# Mutating a helical minibinder against the UPF0102 protein DFJ65_1685

The target was DFJ65_1685, a UPF0102 protein from Dermacoccaceae. The sequence used may represent one domain of it.

Target sequence: MDEEMTRHRRSLGAQGEEIAADYLRSLDWSLLERNWRCNEGELDMIAYDCETGAVVAVEVKTRNTAHFGRPVEHVGQDKIDRVHRLVRRWLYEQGLFAREVRVDLIGIVLVDDAVVDLEHLRDIA

The site centred on strands bearing the target's S30, L31, L32 and Y48. To one side lay a largely nonpolar patch around W90 and L96, and to the other, loops carrying the acidic D28 and E51. A 67-residue minibinder faced this surface with two helices.

Starting binder: QEEELEEALEELREILEELEEMLEETKDKGDKAEIMVAIFKVTDAIAEVRKLIREVRRRRRRRRRRR

Computed backbone of the complex, before any changes:
């Protein structure tokens, strides 16, 4: 019962992902996948960067306060490494070739449904 | 010239949006792959048109300064 309400609420994360999608479209990137899952994990978004020709796994971190640091500061190398593996698996499953594979991070601060800050870190290691 | 390129850019953006919708609605793996290849081509074309617009704008600035 509560599970359906939780899934259908506009969570902070879901709001952030919609904002990130709009931002990426404003760069003329294309969106290839959202919320992809496999038995090894999940990816928030997969996009194609028109300027570099890279297939990019985009991880989105959203907070409703700028109280403690930037949203992007808390992403560990283990997560980044896993995201790299997952996007390569996704490419294999699609039968696609990519000239470059990248992991980006988008950090968003929302206050009362308004975007207060958006930070896009490209090619995080 | 610049106006024509900007119109082409907007048309390409509309095509990209339509392809993204098709990708979301398509379940067949082979069809999805074909749509993704089309998306790459349209997205690359957008990048090329953007580059041409930048070049045209730079040329217009140089001509105005020479006068």
């Amino acid at each position: 019962m509560d599970e359906e309400m939780t899934r259908h609420r506009r969570s902070l994360g879901a709001q952030g992902e919609e904002i990130a999608a709009d931002y990426l479209r404003s760069l003329d990137w294309s969106l290839l996948e959202r919320n992809w899952r496999c038995n090894e994990g999940e990816l928030d978004m997969i996009a194609y960067d028109c300027e570099t020709g890279a297939v990019v796994a985009v991880e989105v971190k959203t907070r409703n306060t700028a109280h403690f640091g930037r949203p992007v500061e808390h992403v560990g190398q283990d997560k980044i490494d896993r995201v790299h593996r997952l996007v390569r698996r996704w490419l294999y499953e699609q039968g696609l070739f990519a000239r470059e594979v990248r992991v980006d991070l988008i950090g968003i601060v929302l206050v009362d449904d308004a975007v207060v800050d958006l930070e896009h870190l490209r090619d995080i290691a | 010239q610049e106006e024509e390129l900007e119109e082409a850019l907007e048309e390409l953006r509309e095509i990209l949006e339509e392809l993204e919708e098709m990708l979301e609605e398509t379940k067949d793996k082979g069809d999805k792959a074909e749509i993704m290849v089309a998306i790459f081509k349209v997205t690359d074309a957008i990048a090329e048109v953007r580059k041409l617009i930048r070049e045209v704008r730079r040329r217009r600035r140089r001509r105005r300064r020479r006068r």

All structures and effects here came from prediction rather than measurement, and real binding may differ. Each mutant was made from the running best, initially the starting binder, and compared with it. Mutations were carried forward only where stated.

## L16F and A47I

The binder's L16, in helix 1, rested on the target's S30, while A47, in helix 2, lay against the target's C50. With both enlarged, the mutant was predicted to bind far worse. No reliable binding arrangement emerged. Crowding was a plausible cause, though either mutation could have been responsible.

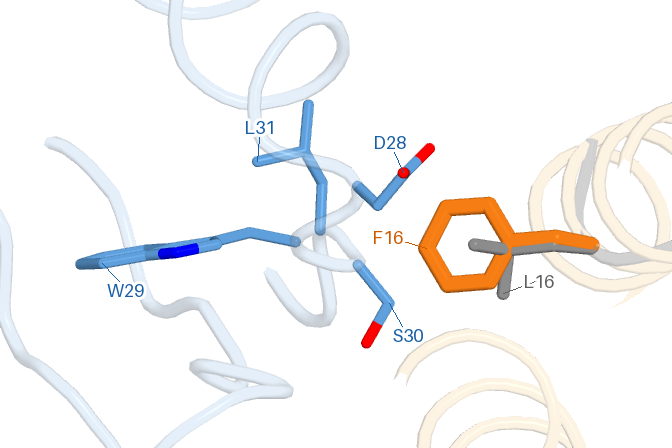
L16F laid onto the earlier pose near target D28, W29, S30 and L31, with the old side chain gray, the new one orange and target residues blue. In every panel, a dashed line is a polar contact in that particular model; the discussion ignores those that don't recur across predictions.

## A47L and R50E

Binder A47 touched target C50. One turn along, R50 formed salt bridges with target D28 and E51 and a hydrogen bond to the L27 backbone. The predicted effect of the two mutations was strongly negative, and the binder's placement became uncertain. Glutamate probably repelled the acidic loops, although the bulkier leucine may also have interfered.

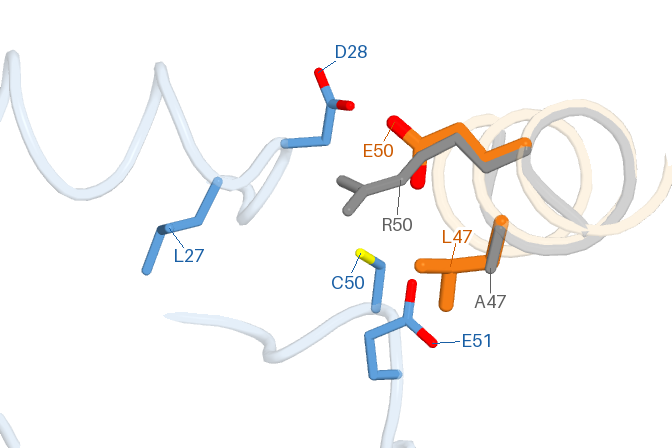
R50E and A47L laid onto the earlier pose beside target L27, D28, C50 and E51.

## D44L

In helix 2, D44 lay against the target's Y48 and hydrogen-bonded to it. Leucine here was predicted to diminish binding sharply, leaving no dependable model of the complex. It resembles aspartate in shape but has no side-chain oxygen, suggesting that the polar bond mattered.

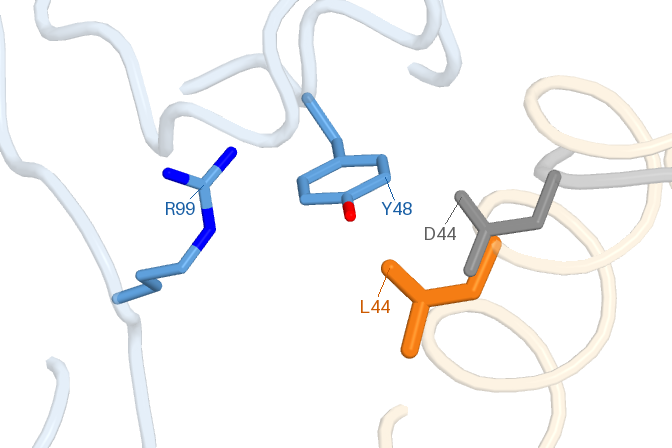
D44L with target Y48 and R99.

## R13Q

R13, in helix 1, made a salt bridge with the target's D28. The glutamine mutant was predicted to bind much more weakly and could not be placed with confidence. Glutamine is polar but shorter and neutral, so the loss of charge pairing was the likely reason.

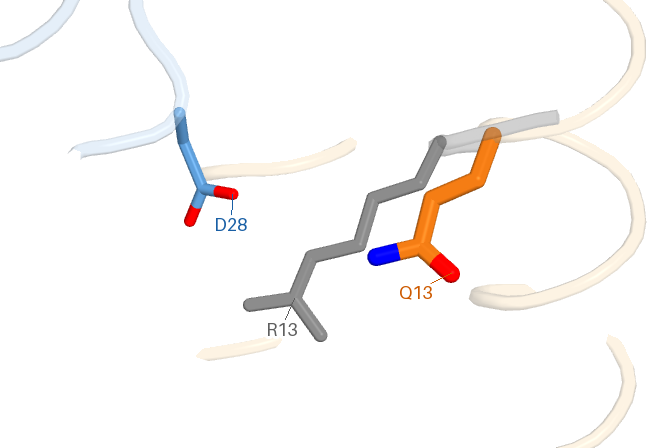
R13Q beside target D28.

## L16F alone

This mutant changed only L16, the leucine resting on target S30. The predicted effect was strongly negative, with no trustworthy docking. Phenylalanine was thus sufficient to upset the model without A47I, perhaps because its rigid ring fitted poorly against the strand.

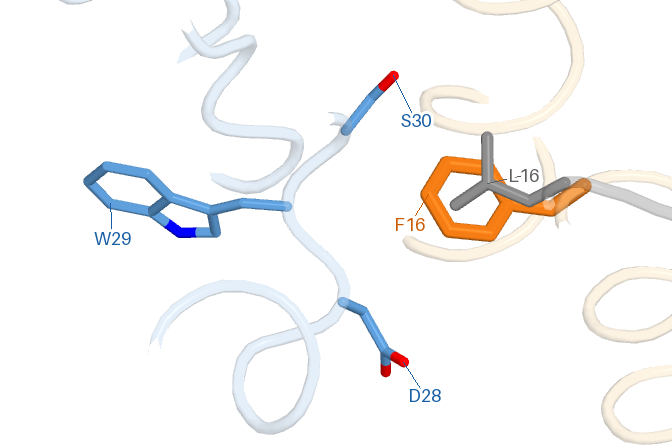
L16F near target D28, W29 and S30.

## K29R and R50H

Binder K29, in helix 2, only grazed target E93, whereas R50 bonded to target L27, D28 and E51. The pair was predicted to bind worse. R29 gained a hydrogen bond to the E93 backbone, but H50 offered just a hydrogen bond to D28. Losing the salt bridges to a short, mostly neutral histidine probably outweighed the gain, though the mutations were not separated.

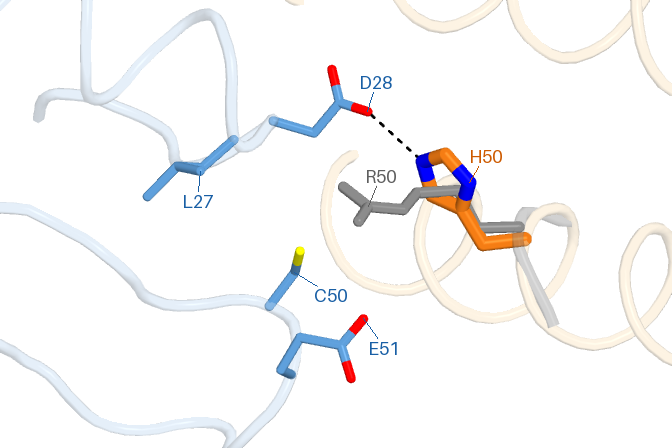
R50H among target L27, D28, C50 and E51.

## E20M and I39R

E20, in helix 1, paired with the target's R25 and hydrogen-bonded to its L31 backbone. I39, in helix 2, brushed target S30 and L32. Together these mutations were predicted to diminish binding greatly, and no convincing complex formed in the model. Methionine could not reproduce the charge pair, and arginine brought a charge near nonpolar L32. Either might have explained the result.

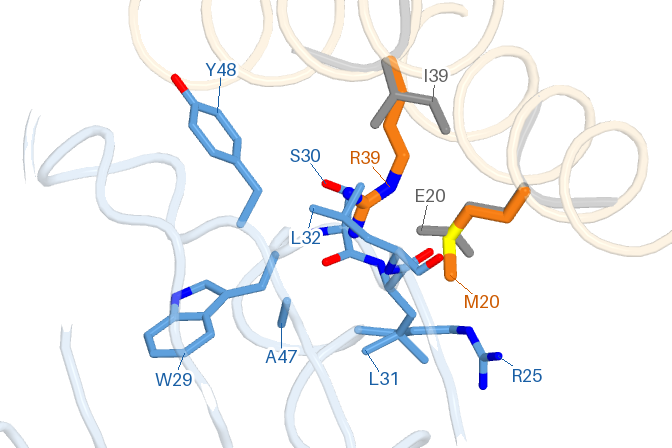
E20M and I39R laid onto the earlier pose near target R25, S30, L31, L32 and Y48.

## A33R

A33, in helix 2, made only slight contact with the target's Q94. Arginine was predicted to boost binding, and this mutant became the running best. R33 lay against the target's G95 without forming a salt bridge, so its advantage probably came from reaching a loop that alanine was too short to cover.

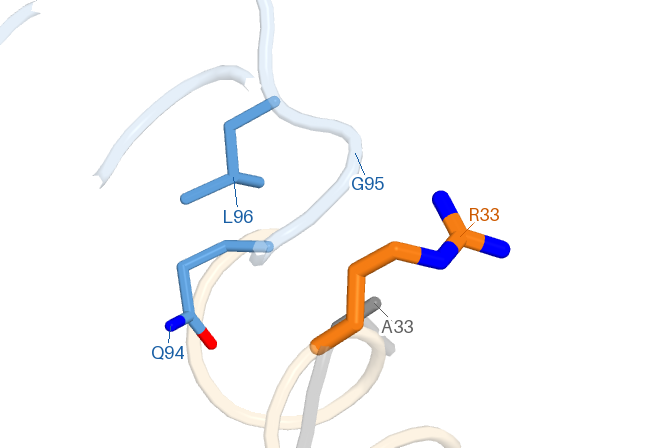
A33R beside target Q94, G95 and L96.

## L16F in the presence of R33

Binder L16 still rested on target S30 when phenylalanine was introduced again. This mutant was predicted to bind far worse, and its position on the target was unresolved. R33, at the other side of the interface, apparently did nothing to make room for the ring.

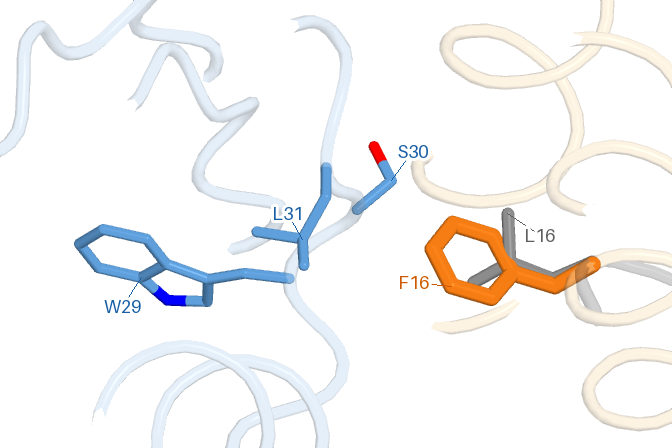
L16F laid onto the earlier pose near target W29, S30 and L31.

## R13P

Proline replaced the helix 1 arginine that paired with target D28. The predicted effect was severely negative, and no credible binding mode remained. As with glutamine, the positive charge was gone. Proline also lacks a backbone NH and may have distorted the helix.

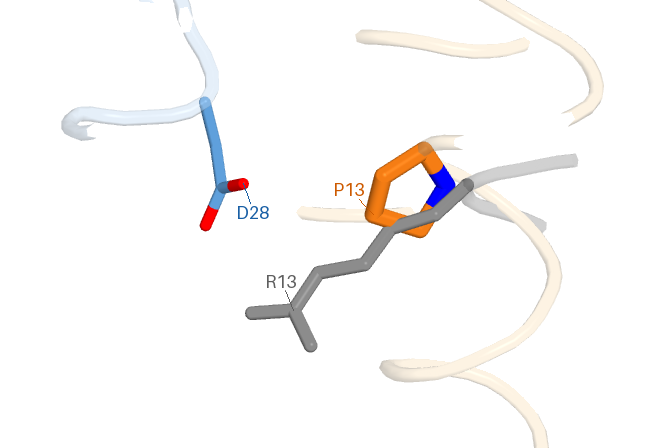
R13P beside target D28.

## R13E and M36L

R13 supplied a salt bridge to target D28, while M36, in helix 2, nestled against target W90 and L96. The double mutant was predicted to bind much more weakly.

L36 touched target L32, W90, Q94 and L96, and binder K32 gained a salt bridge with target E33. However, E13 found no stable partner, binder L16 left S30, and binder E20 lost its bonds to R25 and L31. Repulsion from D28 may have loosened helix 1, consistent with the other R13 mutants. The effect of M36L alone remained unknown.

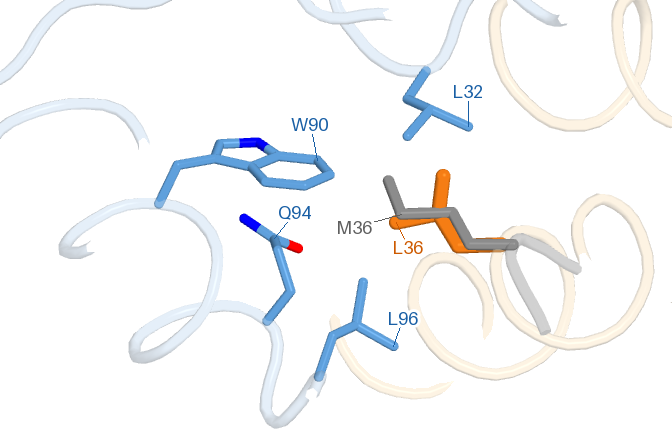
M36L among target L32, W90, Q94 and L96.

## F40N and R54H

F40, in helix 2, sat against the target's L32, Y48 and L96. Farther along, R54 only skimmed target E51. These mutations were predicted to diminish binding drastically, and the binder had no well-defined placement. Small, polar asparagine probably suited the hydrophobic patch poorly, though losing a positive charge near E51 could have contributed.

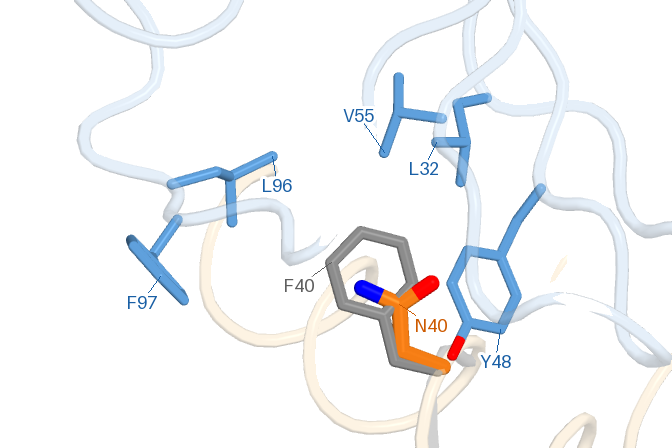
F40N laid onto the earlier pose near target L32, Y48, V55, L96 and F97.

## R50F

Binder R50 bridged the target's D28 and E51 and reached its L27 backbone. With phenylalanine there, the design was predicted to bind far worse and yielded no reliable complex. An aromatic ring cannot replace those polar bonds. Together with the glutamate and histidine mutants, this suggested that the acidic loops favored a long, positive side chain.

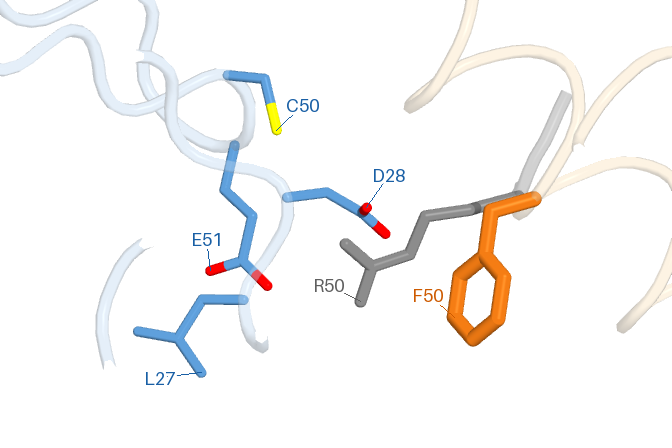
R50F among target L27, D28, C50 and E51.

## I46V

I46, in helix 2, leaned on the target's D28. The predicted effect of shortening it to valine was negative. V46 still touched D28, so the contacts offered no clear explanation, although one carbon fewer may have meant a looser fit.

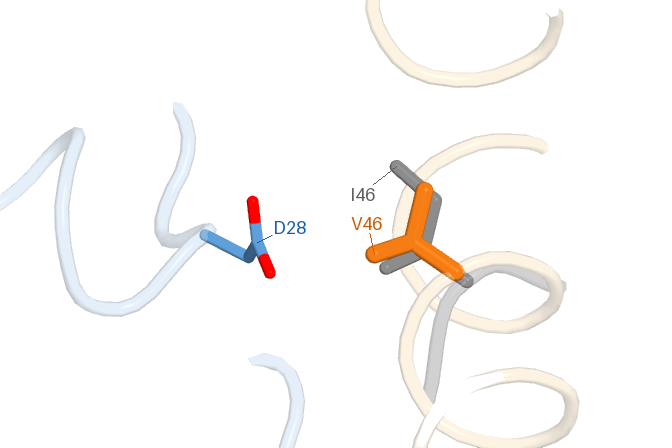
I46V beside target D28.

## L23V and D44G

L23, in helix 1, made a hydrophobic contact with target L32, and D44 hydrogen-bonded to target Y48. Shrinking both gave a mutant predicted to bind much more weakly, with no dependable orientation. Glycine, like leucine earlier, removed the hydrogen-bonding group at position 44. Valine may also have fallen short of L32.

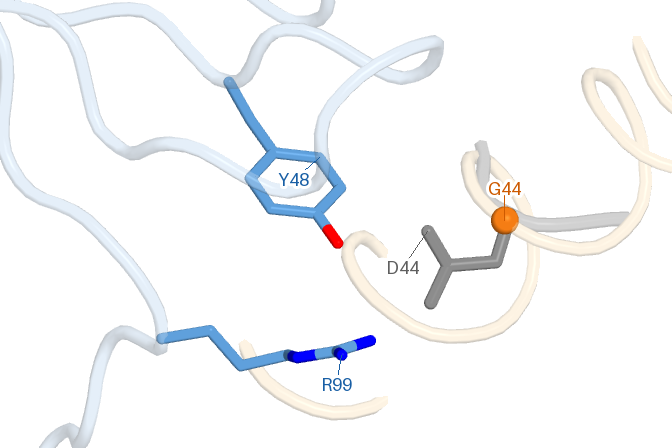
D44G with target Y48 and R99.

## A47G

The methyl group of binder A47 pressed against target C50. The glycine mutant was predicted to bind more tightly and became the running best, retaining R33.

G47 scarcely met C50, and binder R50 lost its hydrogen bond to the L27 backbone. In exchange, R50 settled against target D28, binder R54 formed a salt bridge with target E51, and binder E20 touched target S30. Removing the methyl may have let the helices seat differently. That would fit the earlier results with isoleucine and leucine, although both came with other mutations.

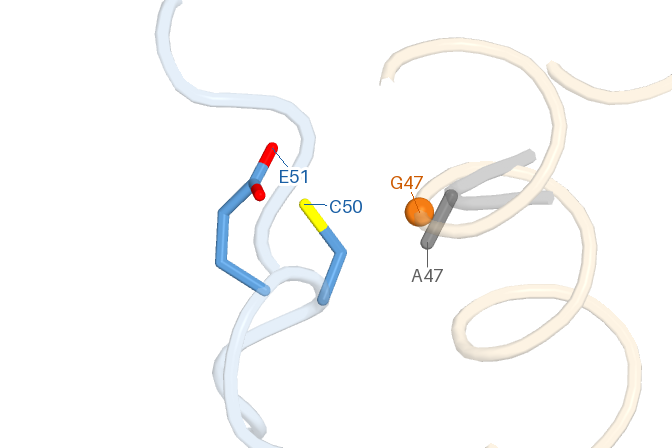
A47G beside target C50 and E51.

## M36A

Binder M36 spanned the target's W90 and L96. The predicted effect of alanine was strongly negative. A36 still touched L96 but no longer reached W90, suggesting that this position needed enough nonpolar bulk to cover the tryptophan.

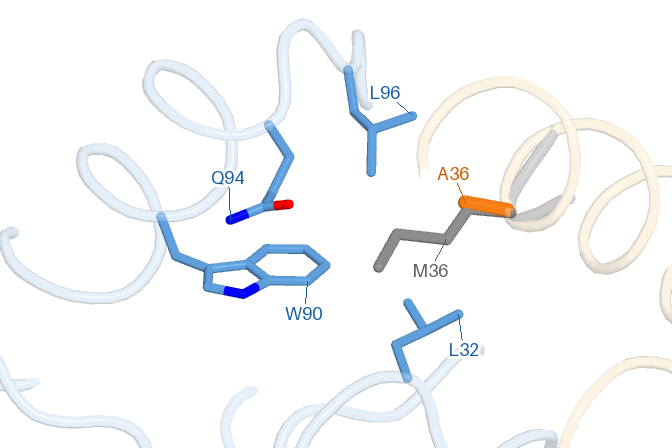
M36A among target L32, W90, Q94 and L96.

## F40M and K51R

Binder F40 contacted target L32, Y48 and L96, while binder K51, in helix 2, made only marginal contact with target E51. The pair was predicted to bind better, and both mutations joined the running best.

M40 kept L32 and Y48 but gave up L96, and binder M36 and I39 now also lay against L32. R51 formed a salt bridge with E51 and a hydrogen bond to its backbone. Methionine, flexible yet nonpolar unlike asparagine, may have let its neighbours close in, while arginine engaged the acidic loop. Neither could be credited alone.

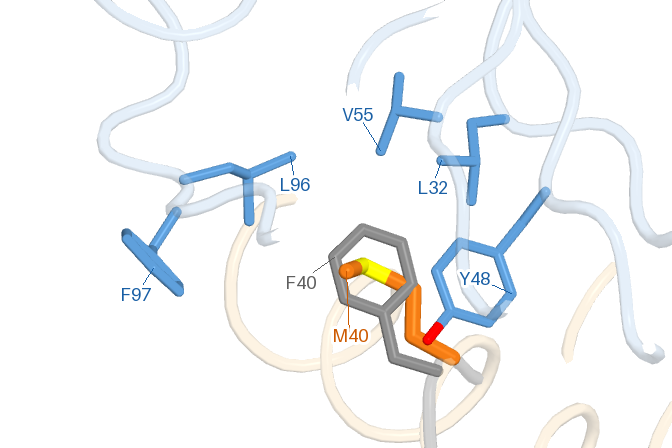
F40M among target L32, Y48, V55, L96 and F97.

## The resulting design

The best design overall carried A33R, F40M, A47G and K51R. It was predicted to bind far better than the starting binder, with a confidently modelled interface.

Final binder: QEEELEEALEELREILEELEEMLEETKDKGDKREIMVAIMKVTDAIGEVRRLIREVRRRRRRRRRRR

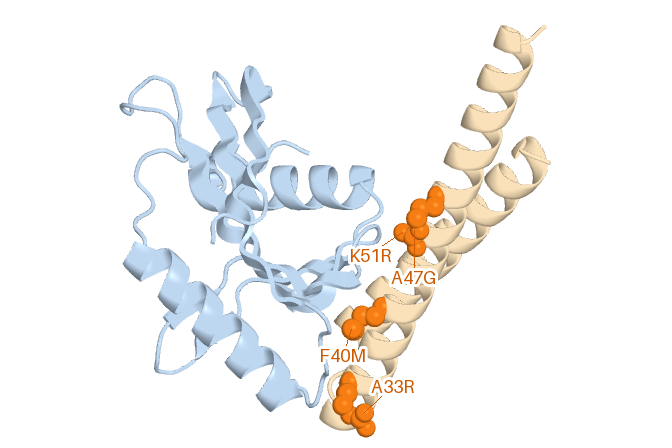
The whole final complex, with the target pale blue, the binder pale orange and side chains differing from the start as orange spheres.

## What the target favored

The predictions favored a nonpolar centre. Binder L23, M36, I39 and M40 gathered around target L32, with M36 also covering W90 and L96. Beside them, arginine at binder position 33 reached the target's Q94 and G95.

The acidic loops favored long, positive side chains: binder R13 and R50 for target D28, and R50, R51 and R54 for target E51. Single mutations supported R13 and R50 most directly. Other polar links ran from binder D44 to target Y48, T43 to target S30, and E20 to target R25 and the L31 backbone, though T43 was never varied and E20 changed only in a pair.

Size mattered too, with leucine preferred at binder position 16, isoleucine at 46 and glycine at 47. The predictions argued against phenylalanine at 16, alanine at 36, and removing the charge at 13 or 50 or the hydrogen-bonding group at 44. Less certainly, they also disfavored bulk at 47 and a small polar residue at 40.